Side-chain edits in a minibinder against a bacterial Mrr domain protein

The chemical problem at this site is to cover aromatic and aliphatic side chains, displayed largely on β-strands, while accommodating the charged and polar groups among and around them. The target is a bacterial restriction endonuclease type IV Mrr domain-containing protein, possibly a single domain of it, and the binder is a helical protein of 76 residues. All structures and binding effects described here are computed, not measured.

Target sequence: MVVHAAKAIRQHHPKMCLTLDIQDAPGDPVPPFINGHRPDIRGWSIGACFCALIAEAKTDGDIDNNHTRSQVDAYLRYLDTIKSGIGIFILAVNGEAADTARGLLKFHCRAQVSSCLQVEVFDGLDFWALGPLGGELWRLS

Starting binder sequence: SNIYERIVELAKEILDKVKNVTPLLRKQIEDLYEKSKTDIVKARMFGRLVKFAVDDPELQEMAVEVLKLVDEYEAQ

Predicted complex (target, then binder):
Amino acid sequence: MVVHAAKAIRQHHPKMCLTLDIQDAPGDPVPPFINGHRPDIRGWSIGACFCALIAEAKTDGDIDNNHTRSQVDAYLRYLDTIKSGIGIFILAVNGEAADTARGLLKFHCRAQVSSCLQVEVFDGLDFWALGPLGGELWRLS
Amino acid sequence: SNIYERIVELAKEILDKVKNVTPLLRKQIEDLYEKSKTDIVKARMFGRLVKFAVDDPELQEMAVEVLKLVDEYEAQ
Repeated sequence: MVVHAAKAIRQHHPKMCLTLDIQDAPGDPVPPFINGHRPDIRGWSIGACFCALIAEAKTDGDIDNNHTRSQVDAYLRYLDTIKSGIGIFILAVNGEAADTARGLLKFHCRAQVSSCLQVEVFDGLDFWALGPLGGELWRLS
Repeated sequence: SNIYERIVELAKEILDKVKNVTPLLRKQIEDLYEKSKTDIVKARMFGRLVKFAVDDPELQEMAVEVLKLVDEYEAQ
């Protein structure tokens, strides 16, 4: 799931540099701890502005719980500190869990979505972004 | 300004200590350092890149200090 999400992220954001927390790459750089949690995927790009990306892959039974909410809080707080840049958080799930992921993010992230902080779901096929004030998820093409 | 000189000095110290990074990341850090000498926006980007992408707590703390100094410079 992490590798599949990372491949999709590279296709969606071609200039994004990524580091992955995967077990079959010992000794390679892994994403650092961010506010007490190590993300599955960390990315950045440098263009007209600095863009930072954090993505977390979750299985169906591991989405709607306090650990996931704590991770999302930690990552969004960190990404929100990148003012004058763009922060992107992606929750990567399979298609059957996409509604659960969208529900969690709409409830939990409503006030933090902005022009500088984007919250998205990757459902295994497509990326969906939370709209302003966390109201709607829009398919990104 | 005295603050801006401190920003560039600290960024140079960070660059000199960077290790265990990919060649691409190192080049990105070097390019931002050079541009930061005359562009406060690039100095901020330098601090953000090191804090976010370099897995070294000492360098991350130094990058936070760069970001604080940039804030002070822009506030004067």

In the starting model, binder helix 2 lays Leu25, Gln28 and Leu32 against target Trp44 and Ile46. Helix 3 supplies Met45, Arg48, Leu49, Phe52 and Ala53, which meet the target's strands and adjoining loops. A script chooses the edits, all of them in the binder. Each mutant is built on and compared with the working design, the best so far, which is initially the starting sequence.

1. With the working design as the baseline, F52V greatly lowers predicted affinity for the target. Binder Phe52, in helix 3, lies against target Arg42, Trp44, Phe50, Ala52, Ile54 and Tyr78, and its backbone hydrogen-bonds to Arg42. The mutant cannot be placed reliably on the target. Valine is hydrophobic but short, and probably cannot span the surface that the ring covers. Phe52 stays.

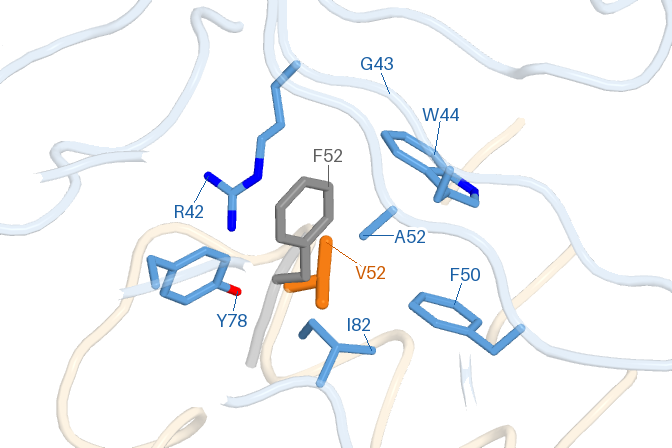
F52V beside target Arg42, Trp44, Phe50 and Tyr78, with the old side chain in gray, the new one in orange and target residues in blue. Here and below, any dashes link polar atoms that lie close in one sampled model; the text follows the consensus of the predictions, so the two can differ.

2. Predicted binding after F52E is much weaker. The ring's contacts give way to an uncertain binding arrangement. Although target Arg42 is nearby, glutamate would bring a carboxylate into mostly nonpolar surroundings, where shedding water is likely to be costly. The edit is discarded.

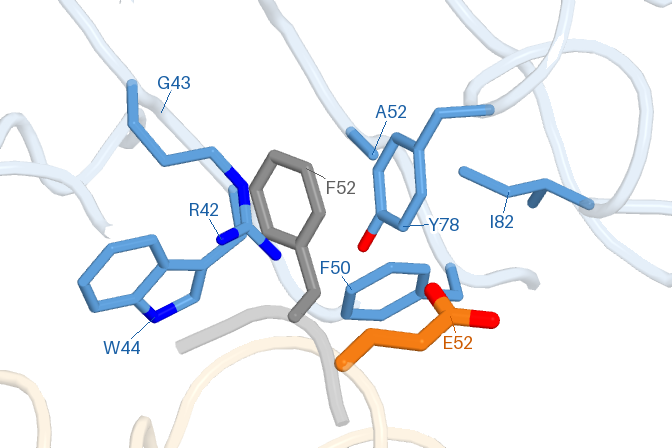
F52E among target Arg42, Trp44, Phe50, Ala52 and Tyr78.

3. The binder is altered by L25F and K42R. Its modelled grip on the target is thereby loosened. Binder Leu25, in helix 2, rests on target Trp44, whereas binder Lys42, in helix 3, only grazes target Gly47. No dependable complex emerges. A rigid ring may fit poorly against the tryptophan, but this mutant alone cannot separate the edits. Neither is kept.

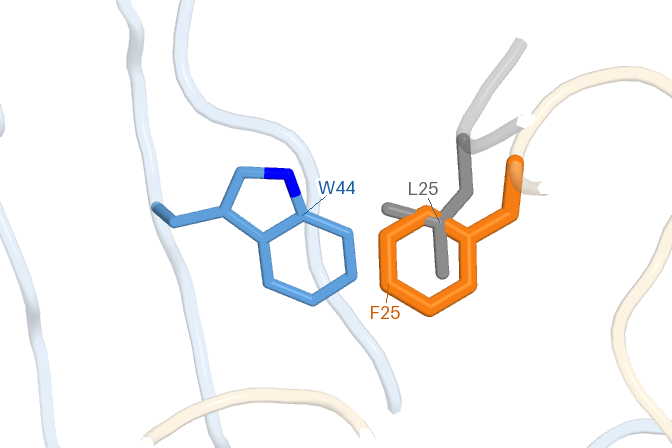
L25F next to target Trp44.

4. The A53D variant shows much poorer predicted binding. Binder Ala53, in helix 3, touches target Trp44 and hydrogen-bonds through its backbone to target Arg42. The mutant's position on the target is unresolved. At such close range, a larger, charged side chain plausibly crowds the tryptophan and disturbs the backbone contact. Alanine is retained.

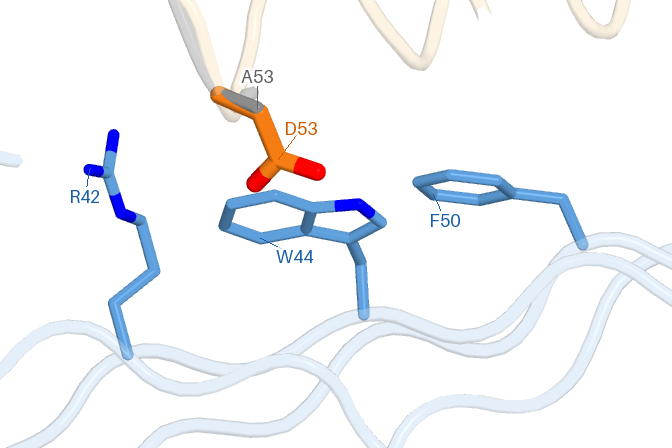
A53D, with the variant laid onto the earlier design's pose, near target Arg42, Trp44 and Phe50.

5. Relative to the working design, L25Y with K51F sharply lowers predicted affinity. Binder Leu25 adjoins target Trp44, and binder Lys51, in helix 3, brushes target Tyr78 and Thr81. The model finds no convincing arrangement for the mutant. Both aromatic replacements of Leu25 accompany losses, which hints at limited room, although the ring at position 51 could also be responsible. Both edits are dropped.

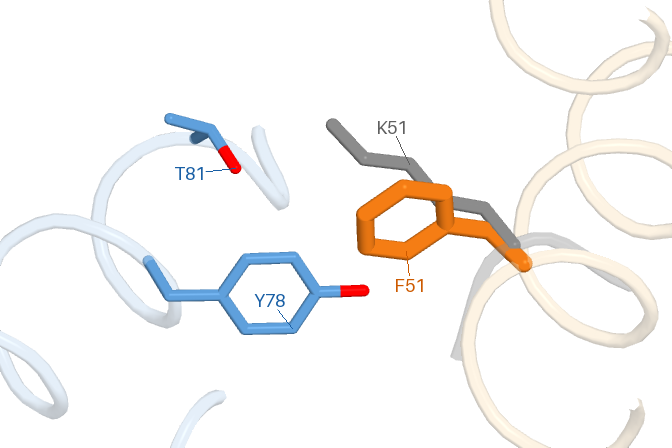
K51F, with the variant laid onto the earlier design's pose, near target Tyr78 and Thr81.

6. Binding after R48K is predicted to be weaker. Binder Arg48, in helix 3, lies along target Phe50 and Ile82 and hydrogen-bonds to Ser84. With lysine, the complex is no longer well defined. Lysine preserves the positive charge but lacks the flat guanidinium group, so charge alone evidently does not account for what arginine contributes. The working design is unchanged.

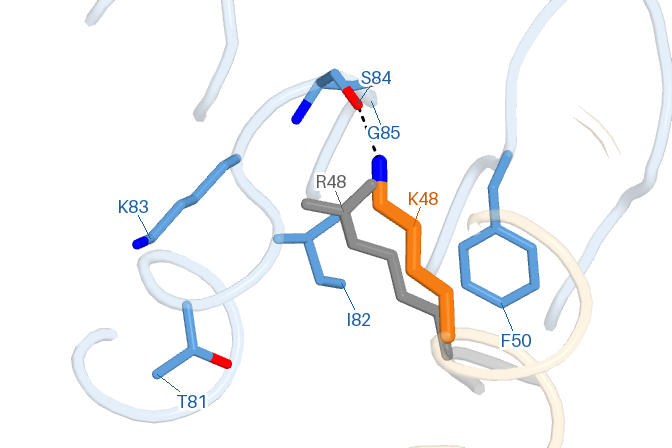
R48K beside target Phe50, Ile82, Lys83 and Ser84.

7. The binder is altered by I3T. Its modelled grip is thereby kept about as it was. Position 3 lies in helix 1, and neither isoleucine nor threonine makes a lasting contact with the target, consistent with the neutral result. The edit is not adopted.

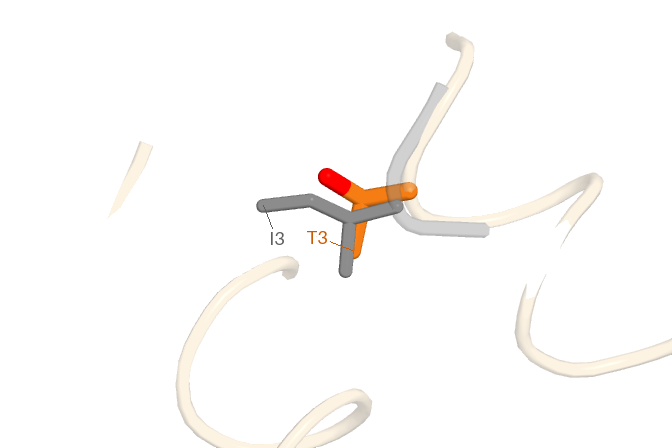
I3T, with no target residue close enough to be drawn.

8. The R48M variant shows better predicted binding. Binder Met48 keeps arginine's contacts with target Phe50 and Ile82 but gives up the hydrogen bond to Ser84, which therefore appears dispensable. A neutral side chain may be easier to bury against these hydrophobic residues, and it removes a positive charge near target Lys83. This mutant becomes the working design.

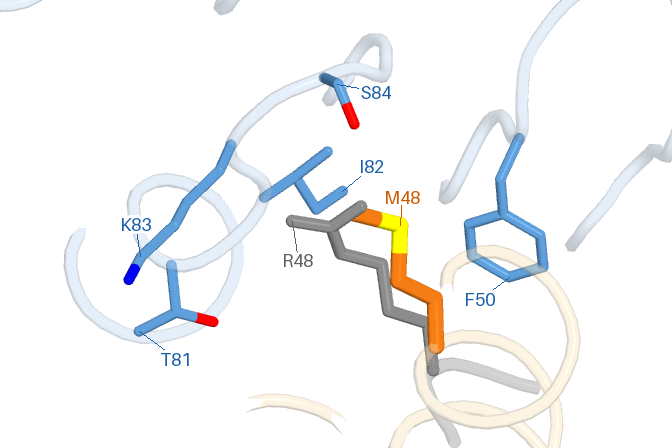
R48M beside target Phe50, Ile82, Lys83 and Ser84.

9. Against this new baseline, M48Y raises predicted affinity. Like methionine, binder Tyr48 covers target Phe50 and Ile82, but it also reaches Ser84 and hydrogen-bonds to the backbone of Lys83. The gain plausibly comes from engaging this target loop with a polar group while remaining uncharged. Tyr48 is carried forward.

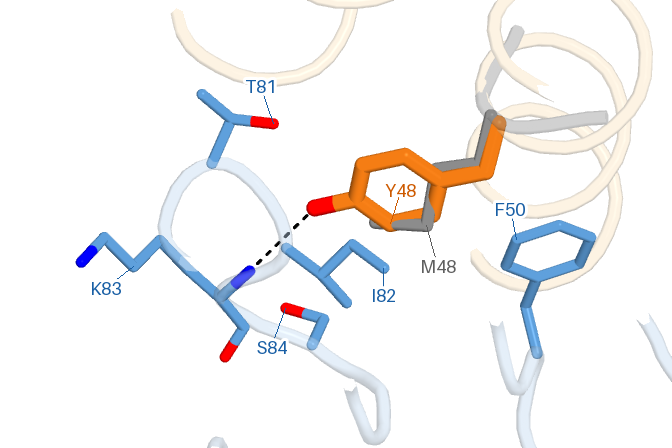
M48Y with target Phe50, Ile82, Lys83 and Ser84.

10. Computed binding after M45Y is weaker. Binder Met45, in helix 3, touches target Cys49, and tyrosine extends this contact to target Phe50. Elsewhere, binder Lys51 gains contact with target Tyr78 and binder Phe52 with target Arg42, but Phe52 loses target Phe50 and binder Tyr48 loses target Ser84. The added ring may displace its neighbours from better positions. Met45 stays.

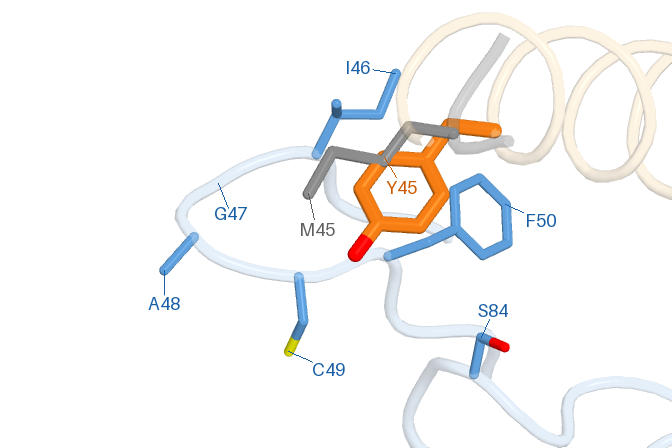
M45Y near target Ile46, Cys49, Phe50 and Ser84.

11. The binder is altered by Y48F and L49V. Its predicted grip is thereby greatly loosened. Lacking the hydroxyl, binder Phe48 still meets target Phe50 and Ile82 but loses Ser84 and the hydrogen bond to the Lys83 backbone. Next along helix 3, shortening Leu49 to valine preserves contact with target Ile46 and Phe50 but forfeits Trp44. Either loss could matter, and both edits are rejected.

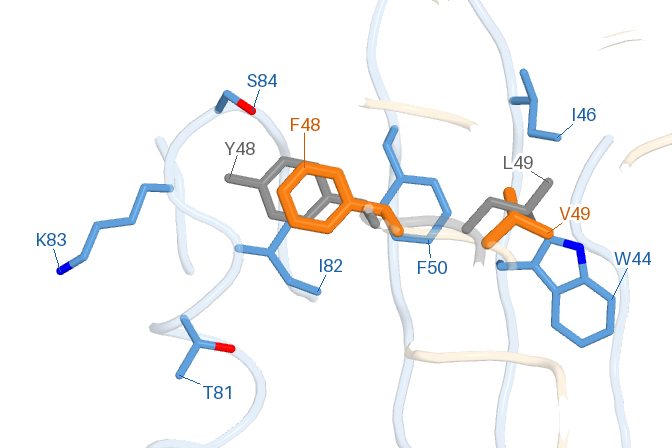
Y48F and L49V with target Trp44, Ile46, Phe50, Ile82 and Lys83.

12. The K42R variant shows essentially unchanged predicted binding. Arginine at binder position 42 skims target Gly47 just as lysine does, and a new backbone hydrogen bond between binder Lys51 and target Tyr78 brings no evident benefit. This points to L25F as the likelier cause of the loss in mutant 3, although the background now differs. Lys42 is retained.

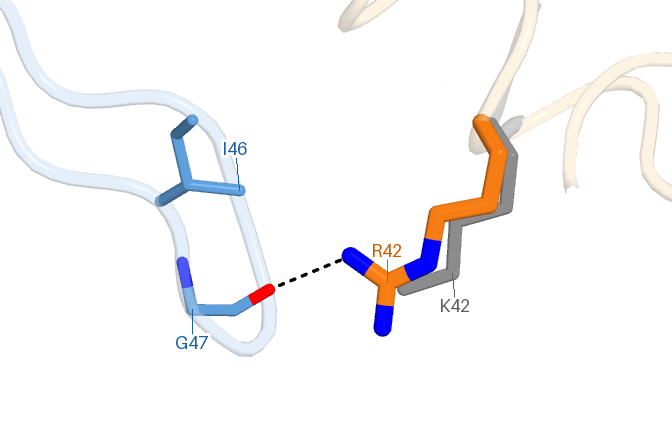
K42R near target Ile46 and Gly47.

13. With the working design as the baseline, F52V plus A53G greatly lowers predicted affinity. Binder Val52 keeps the backbone hydrogen bond to target Arg42 and touches Arg42, Phe50 and Tyr78, but loses Ala52 and Ile82. Binder Gly53 no longer reaches target Trp44, and binder Tyr48 loses target Ser84. New salt bridges, from binder Asp55 to target Arg38 and binder Asp71 to target Lys83, do not compensate, nor does contact between binder Lys51 and target Tyr78. Mutant 1 suggests that valine could suffice for the loss, leaving glycine's share unknown. Neither edit is kept.

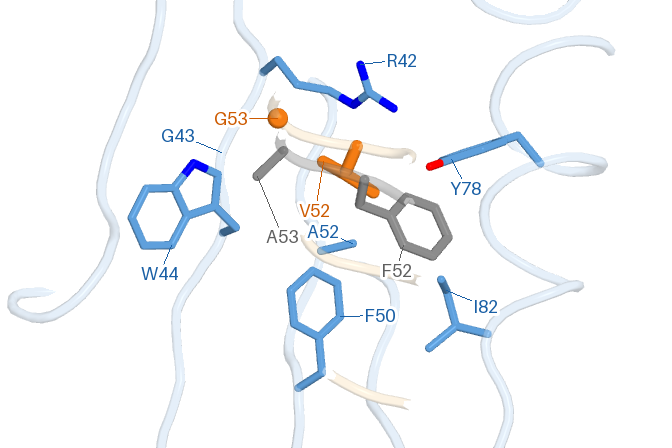
F52V and A53G among target Arg42, Trp44, Phe50, Ala52, Tyr78 and Ile82.

14. Predicted binding after Y48Q and K51D is much stronger. Binder Gln48 gives up target Ile82 and Ser84 but preserves the contact with Phe50 and the hydrogen bond to the Lys83 backbone. Binder Asp51 hydrogen-bonds to target Tyr78, whereas Lys51 bonds to Thr81. Binder Met45 gains target Ile46 and Phe50, and binder Arg44 meets target Lys83, while binder Phe52 loses target Ile82. A slimmer residue at 48 may let helix 3 settle better, and an acid at 51 may suit a site bearing Arg42 and Lys83, but neither effect is isolated. Both edits enter the working design.

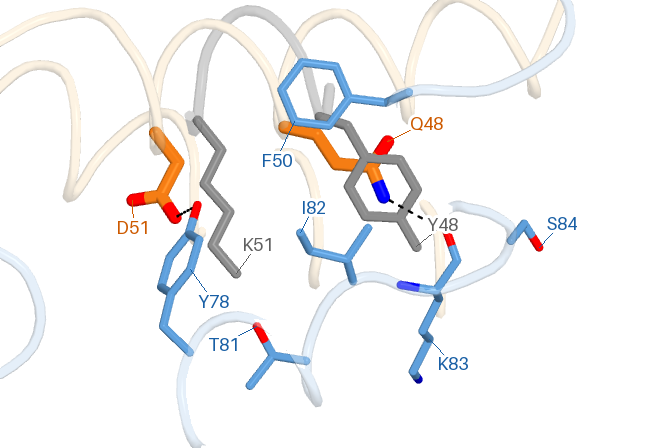
Y48Q and K51D with target Phe50, Tyr78, Thr81, Ile82 and Lys83.

15. The binder is altered by L49K. Its modelled grip is thereby severely loosened. Binder Leu49 nestles among target Trp44, Ile46 and Phe50, and the lysine mutant yields no trustworthy placement. The likely cost is burying a charge in this hydrophobic cluster. Leu49 stays.

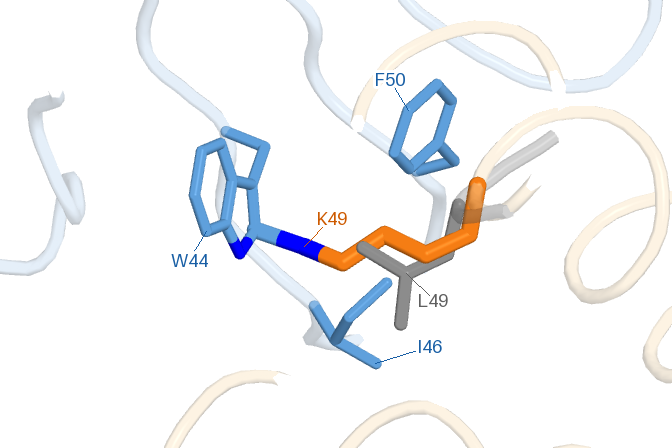
L49K facing target Trp44, Ile46 and Phe50.

16. The F52M variant shows poorer predicted binding. Binder Met52 retains target Arg42, Phe50, Ala52 and Tyr78 and adds Leu53, but loses the ring's contacts with Ile34, Trp44 and Ile54. Binder Met45 slips from target Ile46 and Phe50, and binder Asp51 gains a backbone hydrogen bond to target Arg42 as binder Ala53 loses its own. A flexible hydrophobic chain apparently replaces the broad ring only in part. Phe52 is retained.

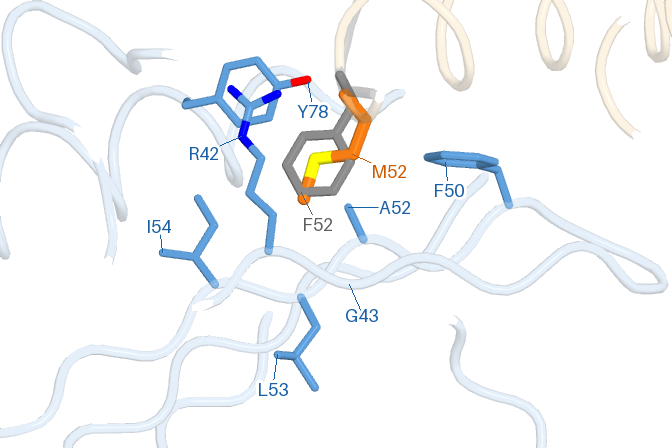
F52M among target Arg42, Phe50, Ala52, Leu53, Ile54 and Tyr78.

The best design overall is mutant 14, which differs from the start by R48Q and K51D. Its predicted binding is far stronger, and its interface is modelled with confidence.

Final binder sequence: SNIYERIVELAKEILDKVKNVTPLLRKQIEDLYEKSKTDIVKARMFGQLVDFAVDDPELQEMAVEVLKLVDEYEAQ

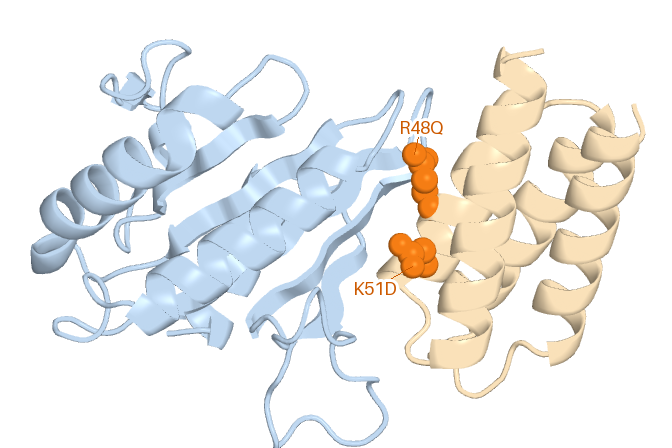
The whole final complex, with the target in pale blue, the binder in pale orange and side chains that differ from the start as orange spheres.

For this target, the predictions favor a hydrophobic centre on binder helix 3. It comprises phenylalanine at 52 to span the surface from target Trp44 to Tyr78, leucine at 49 against target Trp44, Ile46 and Phe50, a small alanine at 53 and a flexible methionine at 45. On helix 2, they tentatively favor leucine over an aromatic residue at 25. At the edge, they favor an uncharged side chain at 48 that can hydrogen-bond to the target's Lys83 backbone, the best combination being glutamine there with aspartate at 51 bonding to target Tyr78. They disfavor the charged residues tried at 49, 52 and 53, positive charge at 48, a smaller side chain at 52 and tyrosine at 45.